The target, a KOW domain-containing protein from Mixia osmundae: MGRVAASSSRTQRAAHFGAPSSERRERMAATLSKELRGQHSARSIPIRKDDEVLIVRGKNAGKEGKVIACYRKKYVIHIERIVREKVNGASVPIGIHPSNVVITKLKLDKDRTAILARKAAGKRAKAETMKVD

The starting binder, a nanobody: EVQLVESGGGLVQPGGSLRLSCAASGSISSDAFLAWYRQAPGKGRELVAGILFEDNINYADSVKGRFTISRDNAKNTLYLQMNSLRPEDTAVYYCAFKDLRRLRSGKYSYWGQGTLVTVSS

Structure prediction before any mutation:
């Protein structure tokens, strides 16, 4: 359905969506920078390893780095060099929620290109409605 | 390429209010993260509030419900309205700007000089 359209749109694919795994994928989505939104005609995408991000919320806001791990069950990512130190001096990664970052560079492959193409096709179907996204 | 100047700090009693302003010398891109940070004596800088893309607003838990961030694109100015101030809000407050179009590690963060806020009776 599509966020909810139909077969060539957000809704109908639907019959397989509504499962917890599809909800987890959407919860793992992160916003694209405006430059990337223009290049790919999409507002967001599920974040993955090797994407580059800027943190925009929390103590670490303003820091950027490459995503080194995604934990879909915990709804967090780890970002290169974003750590805190324990009392004993050891560094541990900080879990960052994907809603707190913006993607500034995408890792592209066949699967992601297909996802972006589907989002772009849905957006063309809405023609001139990018501003509602 | 962007210069930021904060104003509006001062001495205020607990429970009082202040409004901070941050004027930018250049155009602020819509592909930007704008934020207020603060640094209390002997502590690191912490995020107080941020705006991503003109409409995604986030607050530190310690100020939520008391502080309001906003921007006026016509005046090229970022604001922080601070209400119900407490002594622990005493800090130098900085505005910051990160331009996502020209992202390089550490080079696209612009900071103001800071404005002091003191909350004491």
């Amino acid at each position: 359905m599509g966020r909810v359209a139909a077969s060539s749109s957000r809704t109908q694919r639907a019959a397989h969506f509504g499962a917890p795994s599809s909800e987890r994928r959407e919860r793992m989505a992160a916003t694209l920078s405006k430059e990337l939104r223009g290049q790919h005609s999409a507002r967001s995408i599920p974040i993955r390893k090797d994407d580059e991000v800027l943190i925009v919320r929390g103590k670490n806001a303003g820091k950027e780095g490459k995503v080194i791990a995604c934990y879909r069950k915990k709804y967090v990512i780890h970002i290169e060099r974003i750590v805190r130190e324990k009392v004993n001096g050891a560094s541990v990664p900080i879990g960052i929620h994907p809603s707190n970052v913006v993607i500034t560079k995408l890792k592209l492959d066949k699967d992601r290109t297909a996802i972006l193409a589907r989002k772009a096709a849905g957006k063309r179907a809405k023609a001139e409605t990018m501003k509602v996204d | 390429e962007v210069q930021l100047v904060e104003s509006g700090g001062g001495l205020v009693q607990p429970g009082g209010s202040l409004r901070l302003s941050c004027a930018a010398s250049g155009s602020i891109s819509s592909d930007a993260f704008l934020a207020w940070y603060r640094q209390a004596p002997g502590k690191g800088r912490e995020l107080v509030a941020g705006i991503l893309f003109e409409d995604n607003i986030n607050y530190a838990d310690s100020v939520k419900g008391r502080f309001t961030i906003s921007r006026d694109n016509a005046k090229n100015t970022l604001y922080l309205q601070m209400n119900s101030l407490r002594p622990e809000d005493t800090a130098v407050y900085y505005c910051a700007f990160k331009d996502l179009r020209r992202l390089r590690s550490g080079k696209y963060s612009y900071w103001g000089q800071g404005t002091l806020v003191t909350v004491s009776s």

The site centres on the target's hydrophobic L54, V56 and V102, bordered by T104, acidic E64, a loop carrying R57 and A61, and a helix carrying K34, E35 and R37. Numbering is sequential along each chain, with no antibody scheme.

Nothing here is measured in a lab: structures and outcomes alike come from computer prediction. Each trial makes swaps in the best binder so far, called the reference, and is compared with it.

Trial 1: what do N56S, N58D and R104G do to the starting binder?

Prediction: The variant outperforms it in silico and becomes the reference. In CDR2, N58 hydrogen-bonds to target R57, whereas D58 forms a salt bridge with it and bonds to the backbone of target G58. S56 adds a hydrogen bond to the same arginine, where N56 has no steady contact. Binder position 104 only grazes the target either way. Charge pairing plausibly helps, though no swap is isolated.

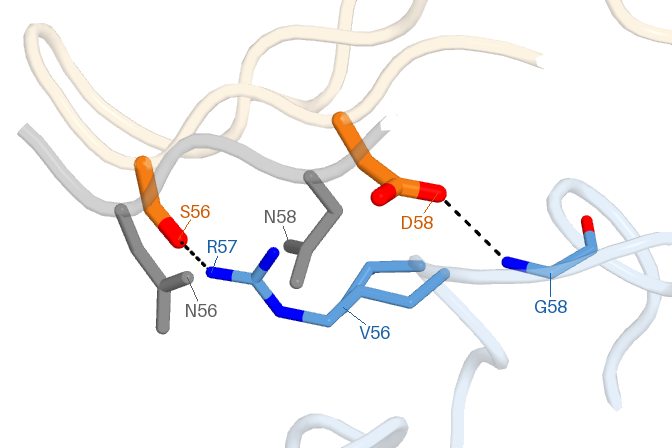
N58D and N56S beside target V56, R57 and G58, with old side chains gray, new ones orange and target residues blue. In every panel, a dashed line is a polar contact in that particular model; the text counts only contacts that most of the models share.

Trial 2: how does the binder fare with L52F and L103H?

Prediction: A large predicted loss, so the reference stands. Its CDR2 L52 rests on target V56 and V102, and its CDR3 L103 on target T104. The variant cannot be placed reliably, leaving its contacts unknown. Rigid rings may fit poorly where these leucines sit.

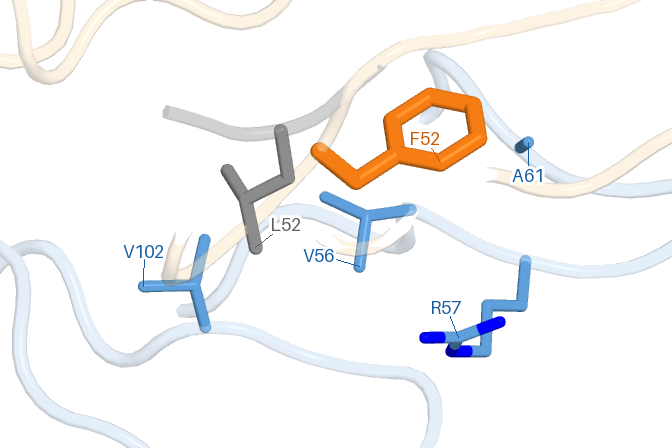
L52F laid onto the reference pose, near target V56, R57, A61 and V102.

Trial 3: what follows from E54D and K98V?

Prediction: A large predicted gain, and both swaps carry forward. In CDR2, E54 has no steady contact, but the shorter D54 forms a salt bridge with target R37. In CDR3, V98 gives up the lysine's salt bridge with target E64 while staying against target L54, a natural partner for a nonpolar side chain.

Other contacts shift too: binder L100 meets target T104, and binder L103 and Y108 engage target E64. Binder F53 loses touch with target T31, and binder S56 loses its hydrogen bond. Either swap, or both, could account for the gain.

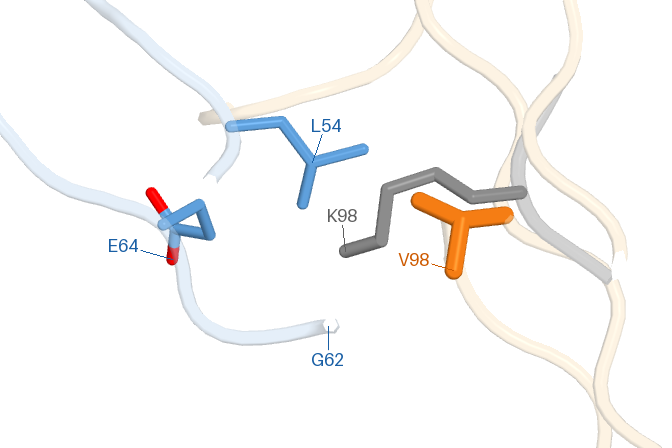
K98V with target L54, G62 and E64.

Trial 4: what if L52F, D54N and L103S come together?

Prediction: They are predicted to be strongly deleterious and are dropped. No dependable pose emerges. Neutral asparagine cannot keep D54's salt bridge with target R37, and serine offers little to replace L103's packing against target L54, E64 and T104. L52F again enlarges the side chain beside target V56, but its share is unknown.

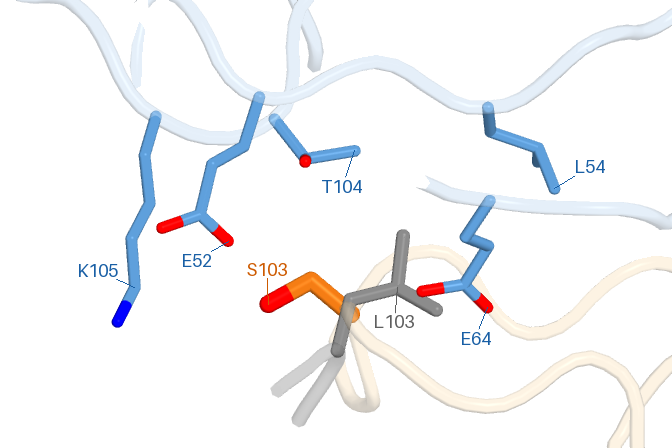
L103S among target E52, L54, E64, T104 and K105.

Trial 5: what is the effect of F33D with L100I?

Prediction: The pair underperforms badly in silico and is not kept. In the reference, CDR1 F33 covers target L54 and V56, while CDR3 L100 lies against target S33, L54, V102 and T104. The variant's placement is uncertain. A charge on this hydrophobic patch is probably costly, and isoleucine's different branching may also matter.

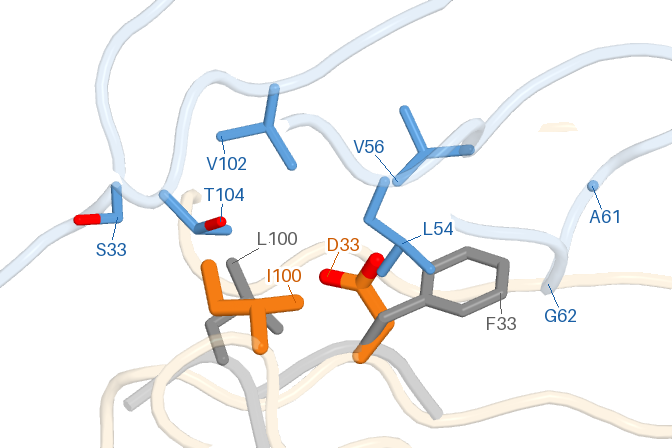
L100I and F33D overlaid on the reference pose, with target S33, L54, V56, V102 and T104.

Trial 6: where do S56L, R101S and Y108R lead?

Prediction: To a large predicted loss, leaving the reference unchanged. Its S56 only brushes target R57, but in CDR3, R101 lies against target E35 and Y108 both touches and hydrogen-bonds to target E64. Disturbing these contacts with acidic residues may be the cost, although there is no trustworthy new pose to check.

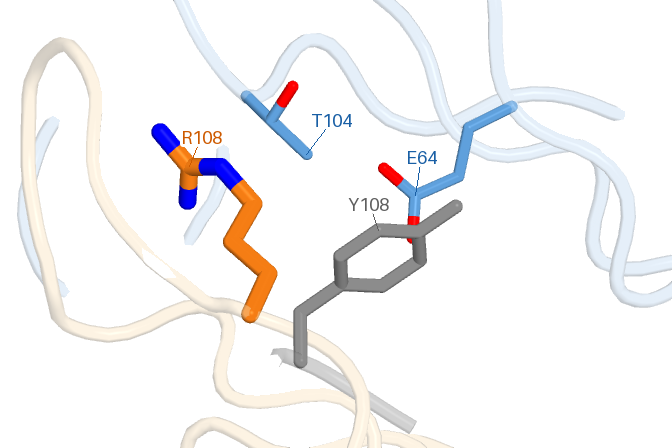
Y108R near target E64 and T104.

Trial 7: how about D31S, F33Y and D54W?

Prediction: This set is predicted to be highly deleterious and is discarded. In the reference, CDR1 D31 hydrogen-bonds to the backbone of target K34 and E35, and serine may not reach as well. F33Y brings a hydroxyl toward the hydrophobic patch, and D54W removes the charge that pairs with target R37. With the variant's pose unresolved, all remain suspects.

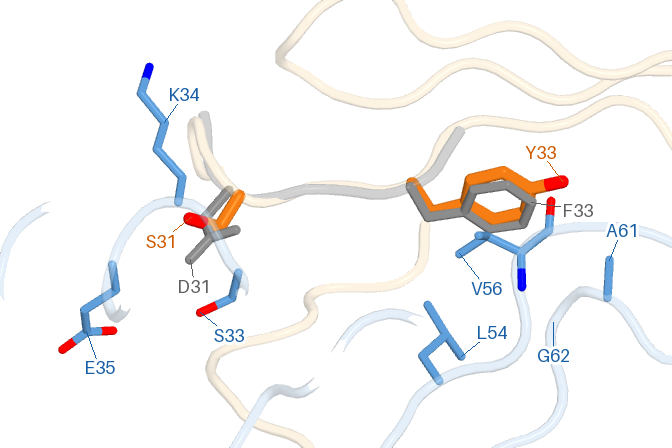
F33Y and D31S laid onto the reference pose, near target S33, K34, E35, L54 and V56.

Trial 8: what happens when CDR3 takes L100G, L103N and Y108I?

Prediction: The variant greatly underperforms in silico, and the reference holds. Both original leucines contact target L54 and T104, so glycine and asparagine probably strip away useful nonpolar surface. Isoleucine also lacks the hydroxyl Y108 can offer target E64. No reliable complex shows what replaces these contacts.

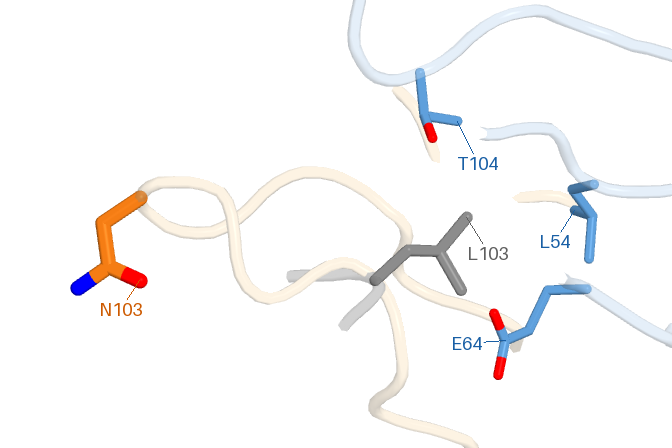
L103N superimposed on the reference pose, with target L54, E64 and T104.

Trial 9: what comes of F53D, L103V and Y108R?

Prediction: A large predicted loss, and none is kept. The reference's CDR2 F53 lies along target S33, K34 and R37. Aspartate might seem suited to those basic neighbours, but it gives up the ring's broad packing surface. The other swaps alter side chains touching target E64, and without a credible pose the blame cannot be divided.

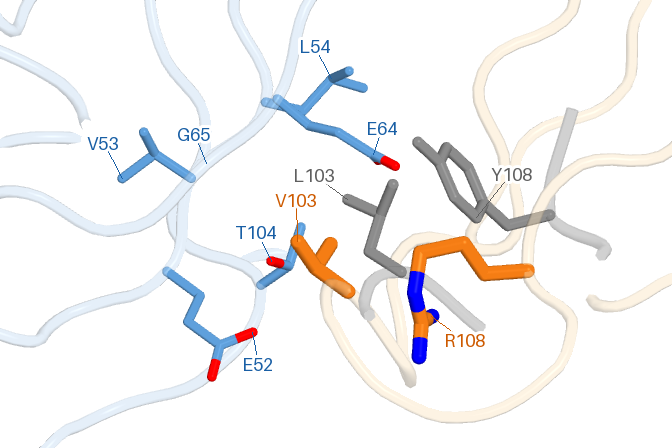
L103V and Y108R with target E52, L54, E64 and T104.

Trial 10: how do S30W and F33L in CDR1 compare with the reference?

Prediction: They underperform it by a wide margin in silico and are dropped. Binder S30 only skims target K34, while binder F33 covers target L54 and V56. The variant has no settled placement. Leucine may cover the patch less well, or tryptophan may crowd its edge.

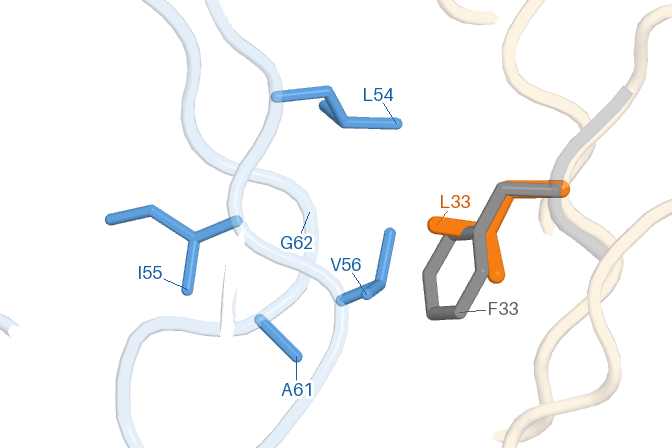
F33L laid onto the reference pose, beside target L54, V56, A61 and G62.

Trial 11: what do L34M and L103V change?

Prediction: They are predicted to be beneficial, giving a new reference. CDR1 position 34 makes no steady target contact before or after. V103 keeps the leucine's contacts with target E64 and T104 but no longer reaches target L54. These contacts do not explain the gain. Valine is evidently tolerated here, which suggests that trial 9 suffers mainly from F53D, Y108R or both.

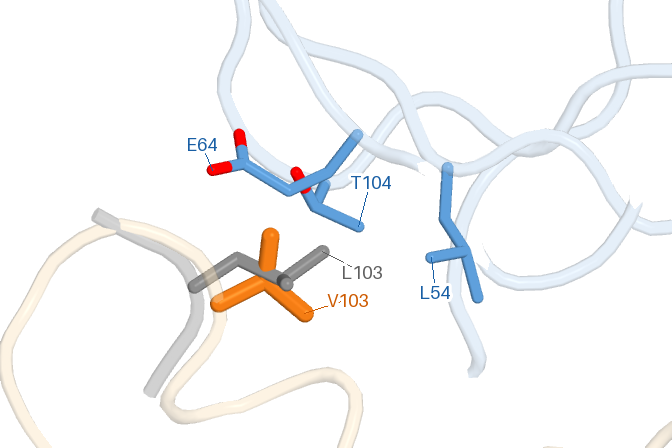
L103V beside target L54, E64 and T104.

Trial 12: what is the result of I28T and I57T?

Prediction: The pair is predicted to be neutral, and the reference stays. CDR1 position 28 has no steady target contact with either residue. CDR2 position 57 keeps its hydrogen bond to target R57 through its own backbone, which may be why the side chain matters little.

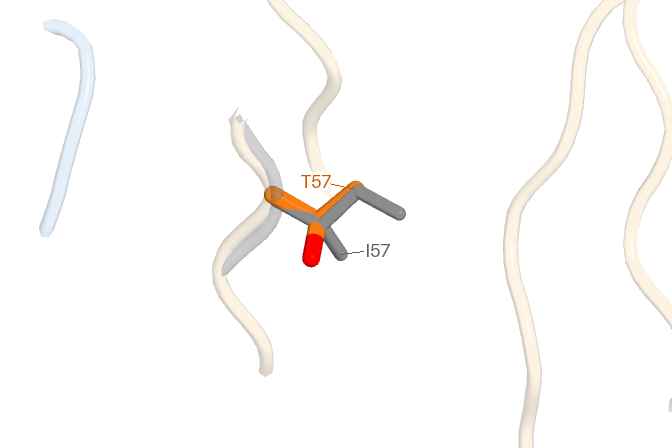
I57T, with no target residue close enough to draw.

Trial 13: how does the design respond to S56T and Y108K?

Prediction: It underperforms in silico, so neither swap is adopted. Binder position 56 still only brushes target R57, and K108 rests against target E64 as the tyrosine does, with no salt bridge despite the opposite charges. Binder I57 also loses its backbone bond to target R57. Tyrosine may pack better than lysine, but the cause is not isolated.

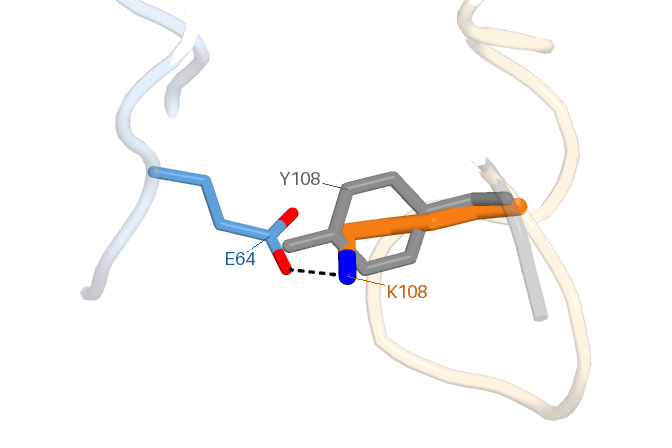
Y108K next to target E64.

Trial 14: what about D31S, D54S and S105N?

Prediction: A large predicted loss, and the reference remains. Its CDR3 S105 scarcely meets target K105, whereas its D31 bonds to the backbone of target K34 and E35 and its D54 pairs with target R37. The variant cannot be positioned with confidence, but removing both aspartates from beside the target helix is the likelier cause.

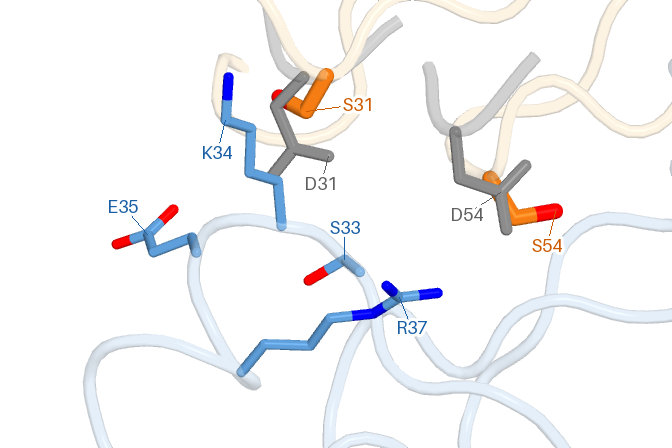
D31S and D54S overlaid on the reference pose, with target S33, K34, E35 and R37.

Trial 15: what does I57T do alongside G106S?

Prediction: There is essentially no predicted change, and the swaps are not kept. CDR3 position 106 has no steady target contact either way. T57 now only grazes target R57, without the backbone hydrogen bond, which suggests that losing this bond does not by itself explain trial 13.

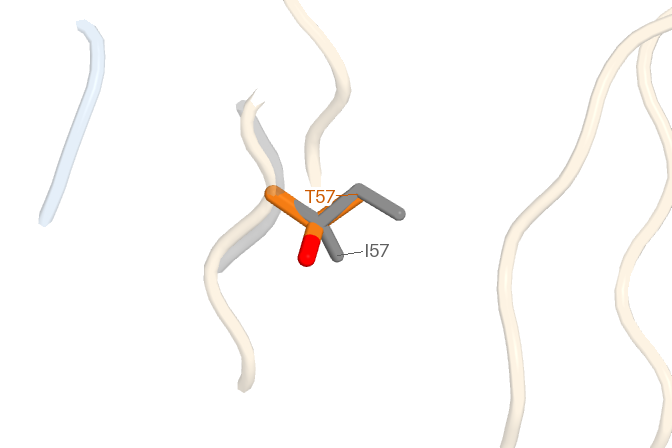
I57T, with no target residue near enough to be shown.

The best design is the reference from trial 11, which far outperforms the start in silico and carries L34M, E54D, N56S, N58D, K98V, L103V and R104G.

Its sequence: EVQLVESGGGLVQPGGSLRLSCAASGSISSDAFMAWYRQAPGKGRELVAGILFDDSIDYADSVKGRFTISRDNAKNTLYLQMNSLRPEDTAVYYCAFVDLRRVGSGKYSYWGQGTLVTVSS

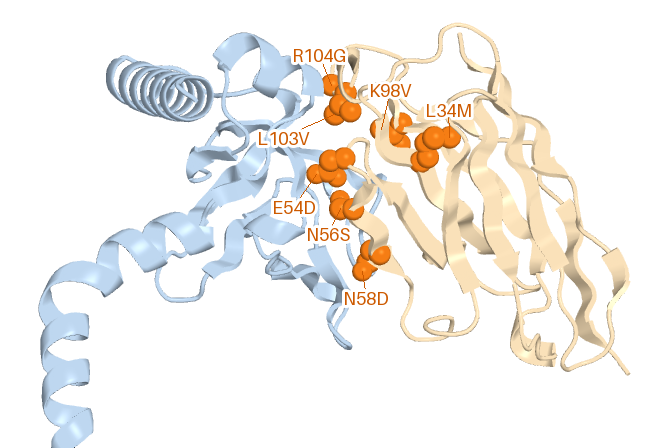
The whole final complex, target pale blue and binder pale orange, with side chains that differ from the start as orange spheres.

What does this target want from a binder?

The predictions favor a nonpolar centre, with binder F33, L52, V98 and L100 covering the patch formed by target L54, V56 and V102. Around it they favor short acidic side chains: binder D54 for target R37, binder D58 for target R57, and binder D31 for the backbone of target K34 and E35. The binder's aromatic F53 lies along the target helix, its V103 and Y108 meet target E64, and its framework Y37 and L47, never varied, contact target A61.

They disfavor combinations that make the central residues polar or bulkier, replace the aromatic rings, or remove the aspartates facing the helix. A positive charge opposite target E64 shows no predicted advantage. Because every trial combines swaps, these preferences are inferences at the level of single positions.